# Single-residue edits to a minibinder against a thioesterase

Target thioesterase: MLSEKLMPRFSETDVLGHINNTVLPVWFEAARVPIFKIFTPDLNPHQWKLIVAKVEVLFKGELFYGQEVEIKTAIEHIGNSSFVIVQQAWQHGECCAEGKTVMVRYDFAAKRSRSLSEEEREPLSGFMVSSEA

Starting minibinder, 92 residues: SRVEIYIDPSGNLIEFRYDDGFILTLTRRGDFVSVFFFYPDYDEGPGVLRMVTFNLPKEMFSEEKLEEIRRIVEKNGVSELYRVVLDFINSN

Structure prediction before any mutation:
């Protein structure tokens, strides 16, 4: 389970002091970077190996400026050429948003998916949700 | 229910906005078509909103397939377009 803490920016607020819904996908993406580094350690976009097949964000409660937000990130499932990242945004002890992202190992030159290698699968397994008591 | 339709002049973006708060957007992005849904998710609880984006190979939205979707919408109405698109995605 990855955890990252952030402070919302003023530019991310709406008129009523709530964080704009469009911000959550950006925060969740930033929190996926440690997983991106499994595939592209230097984060060079010209050496990218992943595509996003699906992103879901569930907005369950309002997030507010001036208070810390914690982003939790884990892997729910690892398939043959894909894996599922699950995320939560917490503020003041409440889960205010949930994310689910399907990532696909992709060969951009061939324009098709490809199997995850063992060297890729092993670190991914380290982020699996709740295999611990 | 009413639907507002916006079509970008370049043809790279089509957006449908429904009066019940549903949004459906199709965006051409190189080799992919991005399909975006935004809607109230009553199954998750009151006030809960869901945002979903699919990035699909552009070949799934060939001219023939788009014409097929258009015919279904003409028969059944624009109000159900998001369901037609979602069913198409889930069947492929």
């Amino acid at each position: 389970m990855l955890s990252e803490k952030l402070m919302p920016r003023f530019s991310e607020t709406d008129v009523l002091g709530h964080i704009n819904n469009t911000v959550l996908p950006v925060w969740f993406e930033a929190a996926r970077v440690p997983i991106f580094k499994i595939f592209t350690p230097d984060l060079n976009p010209h050496q990218w190996k992943l595509i996003v097949a699906k992103v879901e964000v569930l907005f369950k409660g309002e997030l507010f400026y001036g208070q810390e937000v914690e982003i939790k990130t884990a892997i729910e499932h690892i398939g043959n050429s894909s894996f599922v990242i699950v995320q939560q945004a917490w503020q003041h002890g409440e889960c205010c948003a949930e994310g689910k992202t399907v990532m696909v190992r992709y060969d951009f030159a061939a324009k098709r998916s490809r199997s995850l290698s063992e060297e890729e699968r092993e670190p991914l397994s380290g982020f699996m949700v709740s295999s611990e008591a | 229910s009413r639907v507002e339709i916006y079509i970008d002049p370049s043809g790279n973006l089509i957006e449908f906005r429904y009066d019940d708060g549903f949004i459906l957007t199709l965006t051409r992005r190189g080799d992919f078509v991005s399909v975006f849904f935004f809607y109230p998710d009553y199954d998750e609880g009151p006030g809960v909103l869901r945002m979903v984006t699919f990035n699909l190979p552009k070949e799934m939205f060939s001219e023939e397939k788009l014409e097929e979707i258009r015919r279904i919408v003409e028969k059944n109405g624009v109000s159900e377009l998001y369901r037609v698109v979602l069913d198409f995605i889930n069947s492929n």

The site centred on a β-strand of the target running from Ile51 to Phe59. The binder's fifth strand lay alongside it, with binder Leu49, Met51, Thr53 and Asn55 forming backbone hydrogen bonds to target Phe59, Val57, Val55 and Ala53, respectively. At one end of this pairing, binder Phe38 and Glu44 rested against target Phe59 and Leu58. At the other, binder Phe32 met target Ile51 and Tyr106, and binder Asp31 formed a salt bridge with target Lys111.

All structures and outcomes described here are computed predictions, unverified by experiment.

## 1. R50I

Binder Arg50, on the pairing strand, formed a salt bridge with target Glu56 and lay against target Leu58. After R50I, predicted binding was much weaker, and the starting design was retained. The variant could not be placed reliably on the target, so its contacts are unknown. Isoleucine is short and uncharged, which makes loss of the salt bridge a plausible cause.

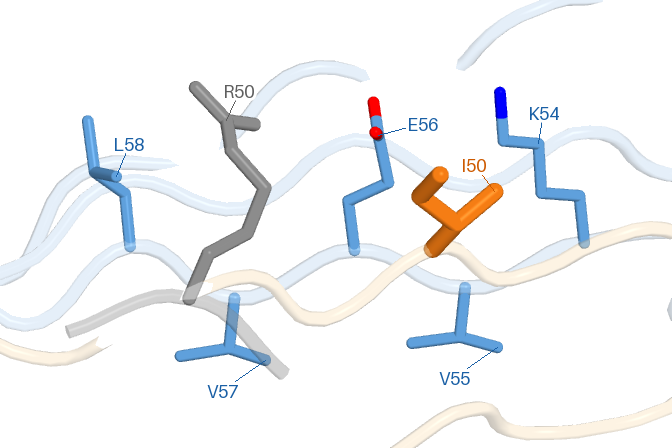
R50I overlaid on the earlier design's pose near target Lys54 to Leu58, with the old side chain gray, the new one orange and target residues blue. Dashes in these pictures mark polar contacts in a single prediction; a bond that most other predictions lack is treated as absent in the text.

## 2. R50Y

This step put tyrosine in place of the same arginine, beside target Glu56 and Leu58. With R50Y in place, the binder was predicted to underperform the starting design, and the edit was dropped. Tyr50 lay against both target residues and hydrogen-bonded to Glu56. A neutral hydrogen bond probably replaced only part of the attraction between opposite charges.

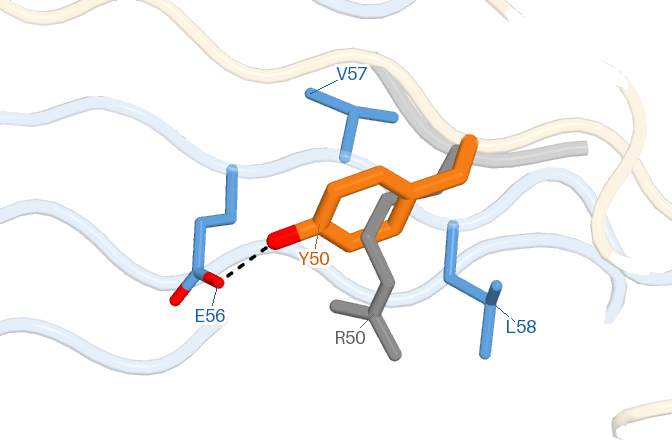
R50Y beside target Glu56, Val57 and Leu58.

## 3. R50M

Binder Arg50, the partner of target Glu56 and Leu58, was next changed to methionine. The model suggested that R50M left affinity far lower than before, so arginine stayed. No dependable binding arrangement emerged. Methionine resembles the flexible, nonpolar stem of arginine, which apparently was not enough without a polar tip.

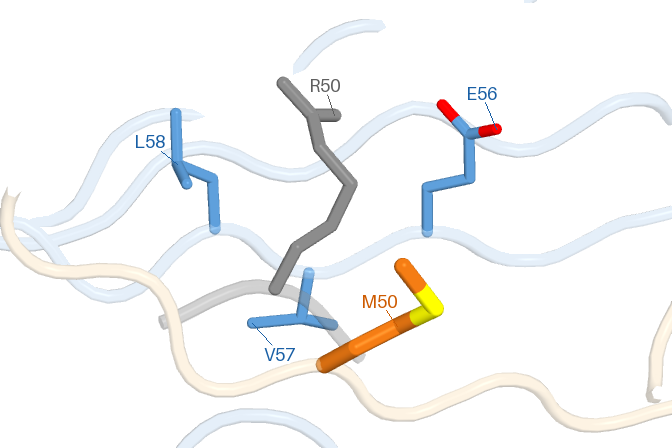
R50M with target Glu56, Val57 and Leu58.

## 4. R50Q

Glutamine brought a neutral amide to the place where binder Arg50 met target Glu56 and Leu58. After R50Q, the binder was expected to bind much more loosely, and the edit was discarded. Gln50 still touched Leu58 but did not engage Glu56, and binder Phe38 lost its contact with target Phe59. The results at this position seemed to follow engagement of Glu56: a salt bridge did best, and a hydrogen bond came next.

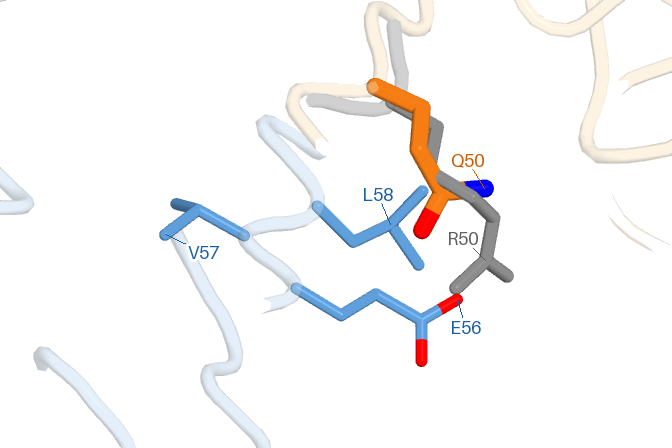
R50Q near target Glu56, Val57 and Leu58.

## 5. V52M

Binder Val52, on the pairing strand against target Lys54 and Glu56, became methionine. With V52M in place, the binder appeared to match the starting design in predicted affinity, and valine was kept. Met52 touched Glu56 but no longer Lys54. Its extra length apparently found no useful nonpolar surface among these charged neighbours.

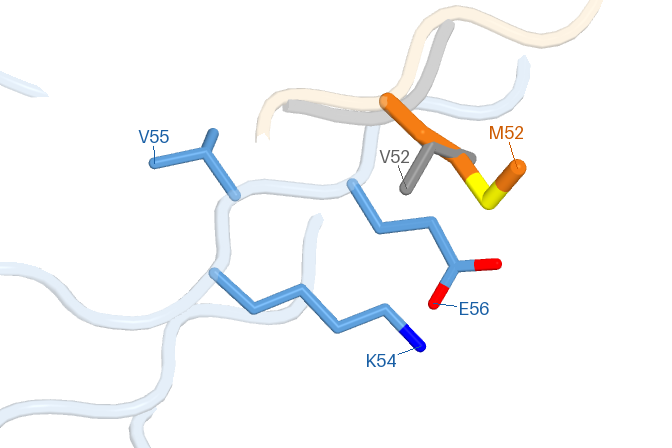
V52M beside target Lys54, Val55 and Glu56.

## 6. V48L

Binder Val48, which touched target Leu58 from the loop preceding the pairing strand, was lengthened to leucine. The model suggested that V48L raised affinity greatly, and this variant became the best design so far.

Leu48 lay against target Lys60. Farther away, binder Leu56 and Pro57 gained contacts with target Ala53 and Tyr106, respectively, and binder Glu68 formed a salt bridge with target Lys54. Binder Val52 lost its contact with that lysine, and binder Asn55 lost a hydrogen bond to the backbone of target Val52. The gain may therefore have come from a resettling of the whole interface more than from the leucine's own contact.

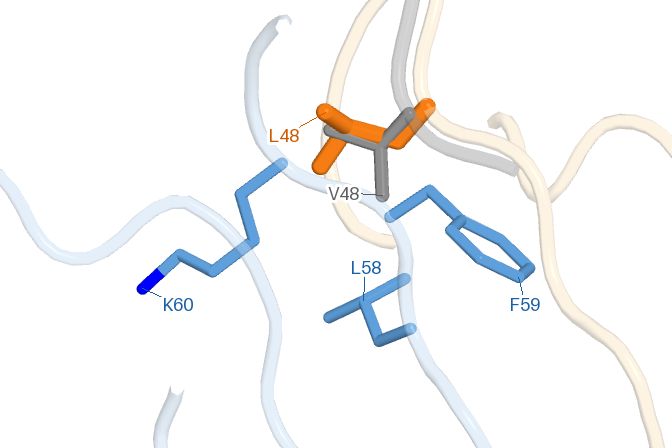
V48L near target Leu58, Phe59 and Lys60.

## 7. L49K

In the V48L design, binder Leu49 both lay against target Phe59 and hydrogen-bonded to its backbone. After L49K, the binder was predicted to bind about as before, and the edit was not adopted. Lys49 gave up the packing but preserved the hydrogen bond, suggesting that this strand position contributed mainly through its backbone.

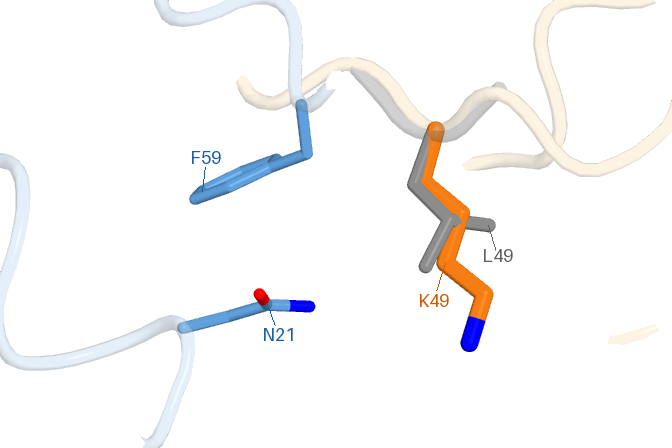
L49K with target Asn21 and Phe59.

## 8. T53M

Binder Thr53, whose backbone paired with target Val55 midway along the strand, was replaced by methionine. With T53M in place, computed binding fell far below that of the best design so far, and threonine stayed.

The backbone bond survived, but the contacts that binder Leu56, Pro57 and Glu68 had gained in step 6 disappeared. Binder Asp31 packed against target Lys111, and binder Asn55 recovered its bond to target Val52. The longer side chain may have pushed the interface back toward its starting arrangement.

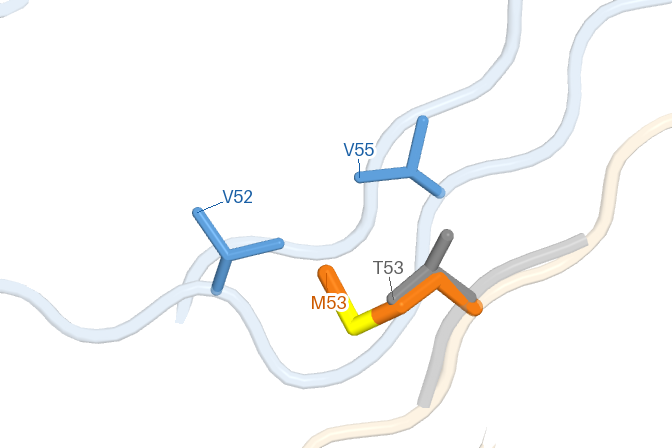
T53M near target Val52 and Val55.

## 9. T53Q

Glutamine was then substituted for binder Thr53, opposite target Val55. The model suggested that T53Q left affinity much lower, and it was set aside. Gln53 kept the backbone bond and no other contacts changed, so the contacts did not explain the loss. Both replacements were longer than threonine and lacked its β-branch, hinting that a compact, strand-favoring residue mattered here.

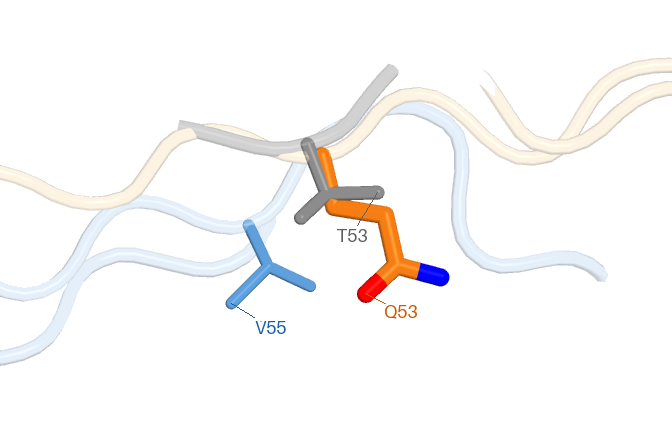
T53Q opposite target Val55.

## 10. V52M with Leu48 present

V52M was repeated on the V48L design, in which binder Val52 touched only target Glu56. After this edit, predicted binding was much looser, and valine was retained. Met52 touched both target Lys54 and Glu56, so no lost contact accounted for the result. Because the same edit had been neutral in step 5, the resettled interface may have had less room for a long side chain.

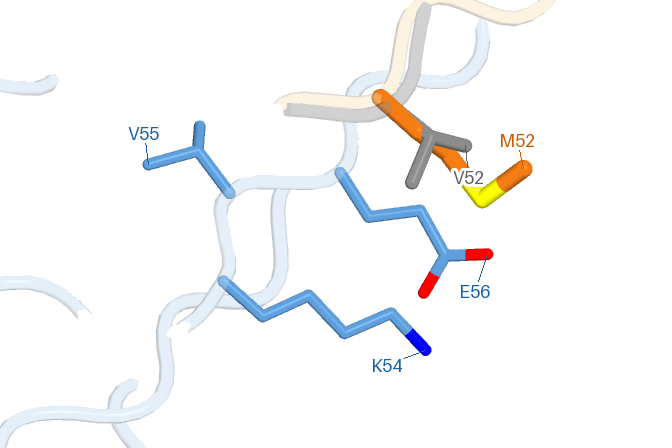
V52M with target Lys54, Val55 and Glu56.

## 11. M60D

Binder Met60, in the loop after the pairing strand, rested on target Ile51 and Tyr106. With M60D in place, the binder was predicted to fall well short of the best design so far, and the edit was rejected. Asp60 made no stable contact with the target. A short, charged side chain that prefers water was probably a poor substitute on this hydrophobic patch.

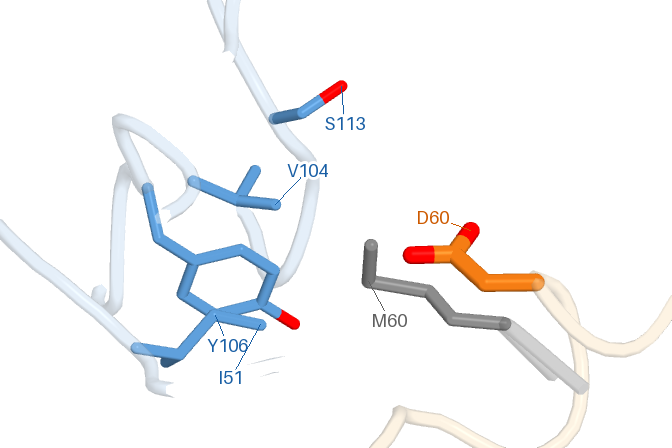
M60D near target Ile51, Val104, Tyr106 and Ser113.

## 12. L48G

This step removed the side chain of binder Leu48, which lay against target Lys60. The model suggested that L48G left affinity about where it was, and leucine was kept. Gly48 only grazed target Phe59, and binder Phe38 lost its contact with that ring. The gain in step 6 thus seemed not to require leucine itself, and may have come from freeing the loop of a β-branched valine.

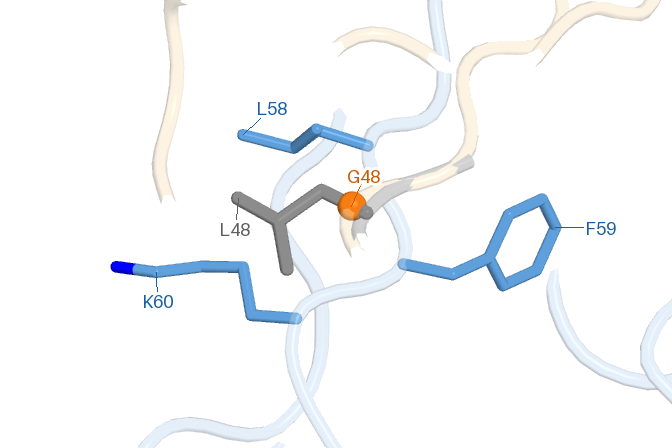
L48G beside target Leu58, Phe59 and Lys60.

## 13. K65Y

Binder Lys65, in the first helix, had no persistent contact with the target. After K65Y, the binder was predicted to bind more tightly, and V48L/K65Y became the best design so far. Tyr65 brushed target Ala53, Lys54 and Val102. These light contacts left the cause uncertain: the ring may have covered some nonpolar surface, or removing a positive charge near target Lys54 may have helped.

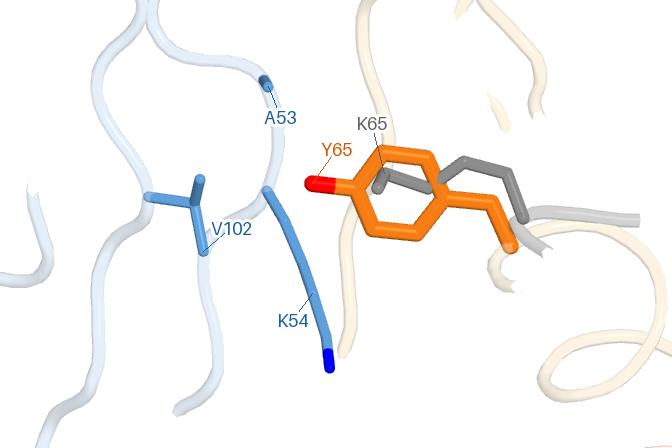
K65Y near target Ala53, Lys54 and Val102.

## 14. F54Y

Binder Phe54, on the pairing strand against target Lys54, gained a hydroxyl group. With F54Y in place, modelled affinity roughly matched that of the best design so far, and the edit was not carried forward. Tyr54 preserved the contact, binder Tyr65 settled against the same lysine, and binder Glu68 no longer sat close to the like-charged target Glu56. Either aromatic ring seemed adequate to cover the lysine's hydrocarbon stem.

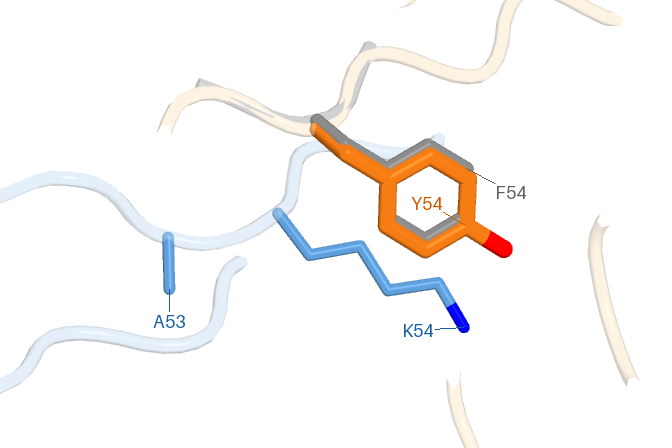
F54Y beside target Ala53 and Lys54.

## 15. L56M

Binder Leu56, at the end of the pairing strand, touched target Ala53. The model suggested that L56M left affinity essentially unchanged, so leucine remained. Met56 made the same contact, and binder Met60 additionally reached target Val104. The two similarly sized hydrophobic side chains appeared interchangeable over the small alanine.

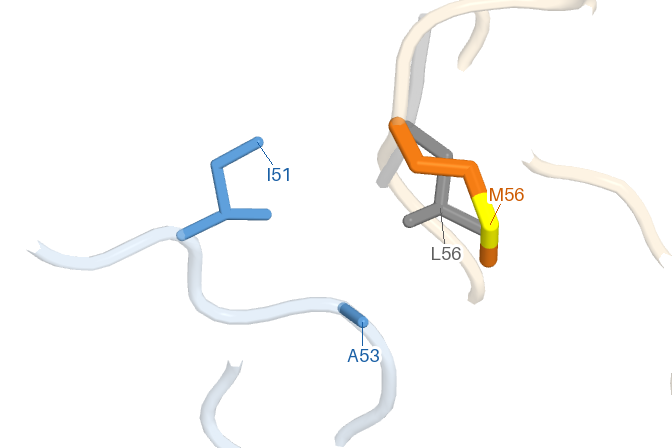
L56M with target Ile51 and Ala53.

## 16. D31N

Binder Asp31, the loop residue salt-bridged to target Lys111, was changed to its neutral amide. After D31N, the binder was expected to bind far more weakly, and aspartate was retained. Asn31 scarcely reached Lys111. Elsewhere, binder Met51 traded packing against target Val57 for Phe59, and binder Val52 regained contact with target Lys54. Since asparagine is nearly the shape of aspartate, the lost charge was the likeliest cause.

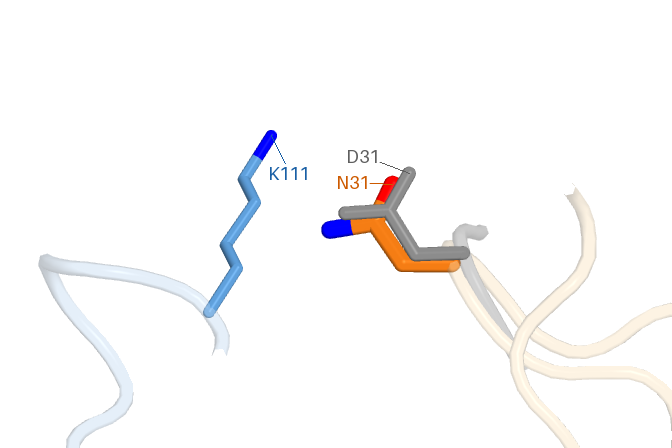
D31N near target Lys111.

## The final design and what the target favors

The best design overall was V48L/K65Y. It was predicted to bind far better than the starting design, and its interface was modelled with confidence.

Final sequence: SRVEIYIDPSGNLIEFRYDDGFILTLTRRGDFVSVFFFYPDYDEGPGLLRMVTFNLPKEMFSEEYLEEIRRIVEKNGVSELYRVVLDFINSN

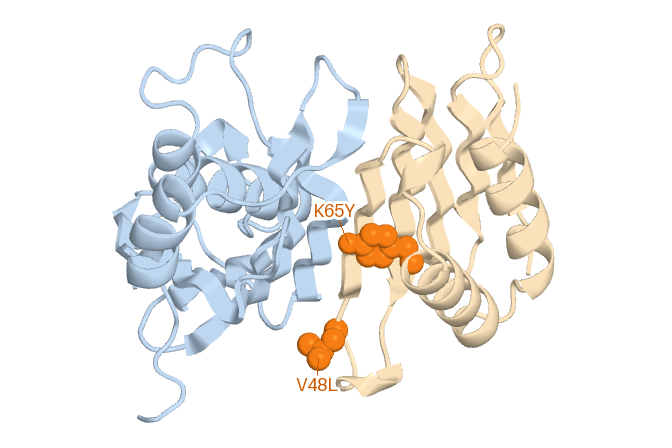
The final complex, with the target pale blue, the binder pale orange and the side chains that differ from the start shown as orange spheres.

The predictions favor a binder strand that pairs through positions 49, 51, 53 and 55 with the target backbone from Phe59 to Ala53, supported by complementary charges. Binder Arg50 opposite target Glu56 and binder Asp31 opposite target Lys111 outperformed every neutral replacement tried. Binder Glu68 also bridged to target Lys54, although it was never edited.

Around the strand, the predictions favor nonpolar cover: binder Met60 on target Ile51 and Tyr106, an aromatic ring at binder position 54, and leucine or methionine at 56. They also prefer tyrosine to lysine at binder position 65, and leucine or glycine to valine at 48, while position 49 tolerates lysine. The binder changes they argue against are neutralizing position 31 or 50, placing aspartate at 60, and replacing the compact Thr53 or, once Leu48 is present, Val52 with a long side chain.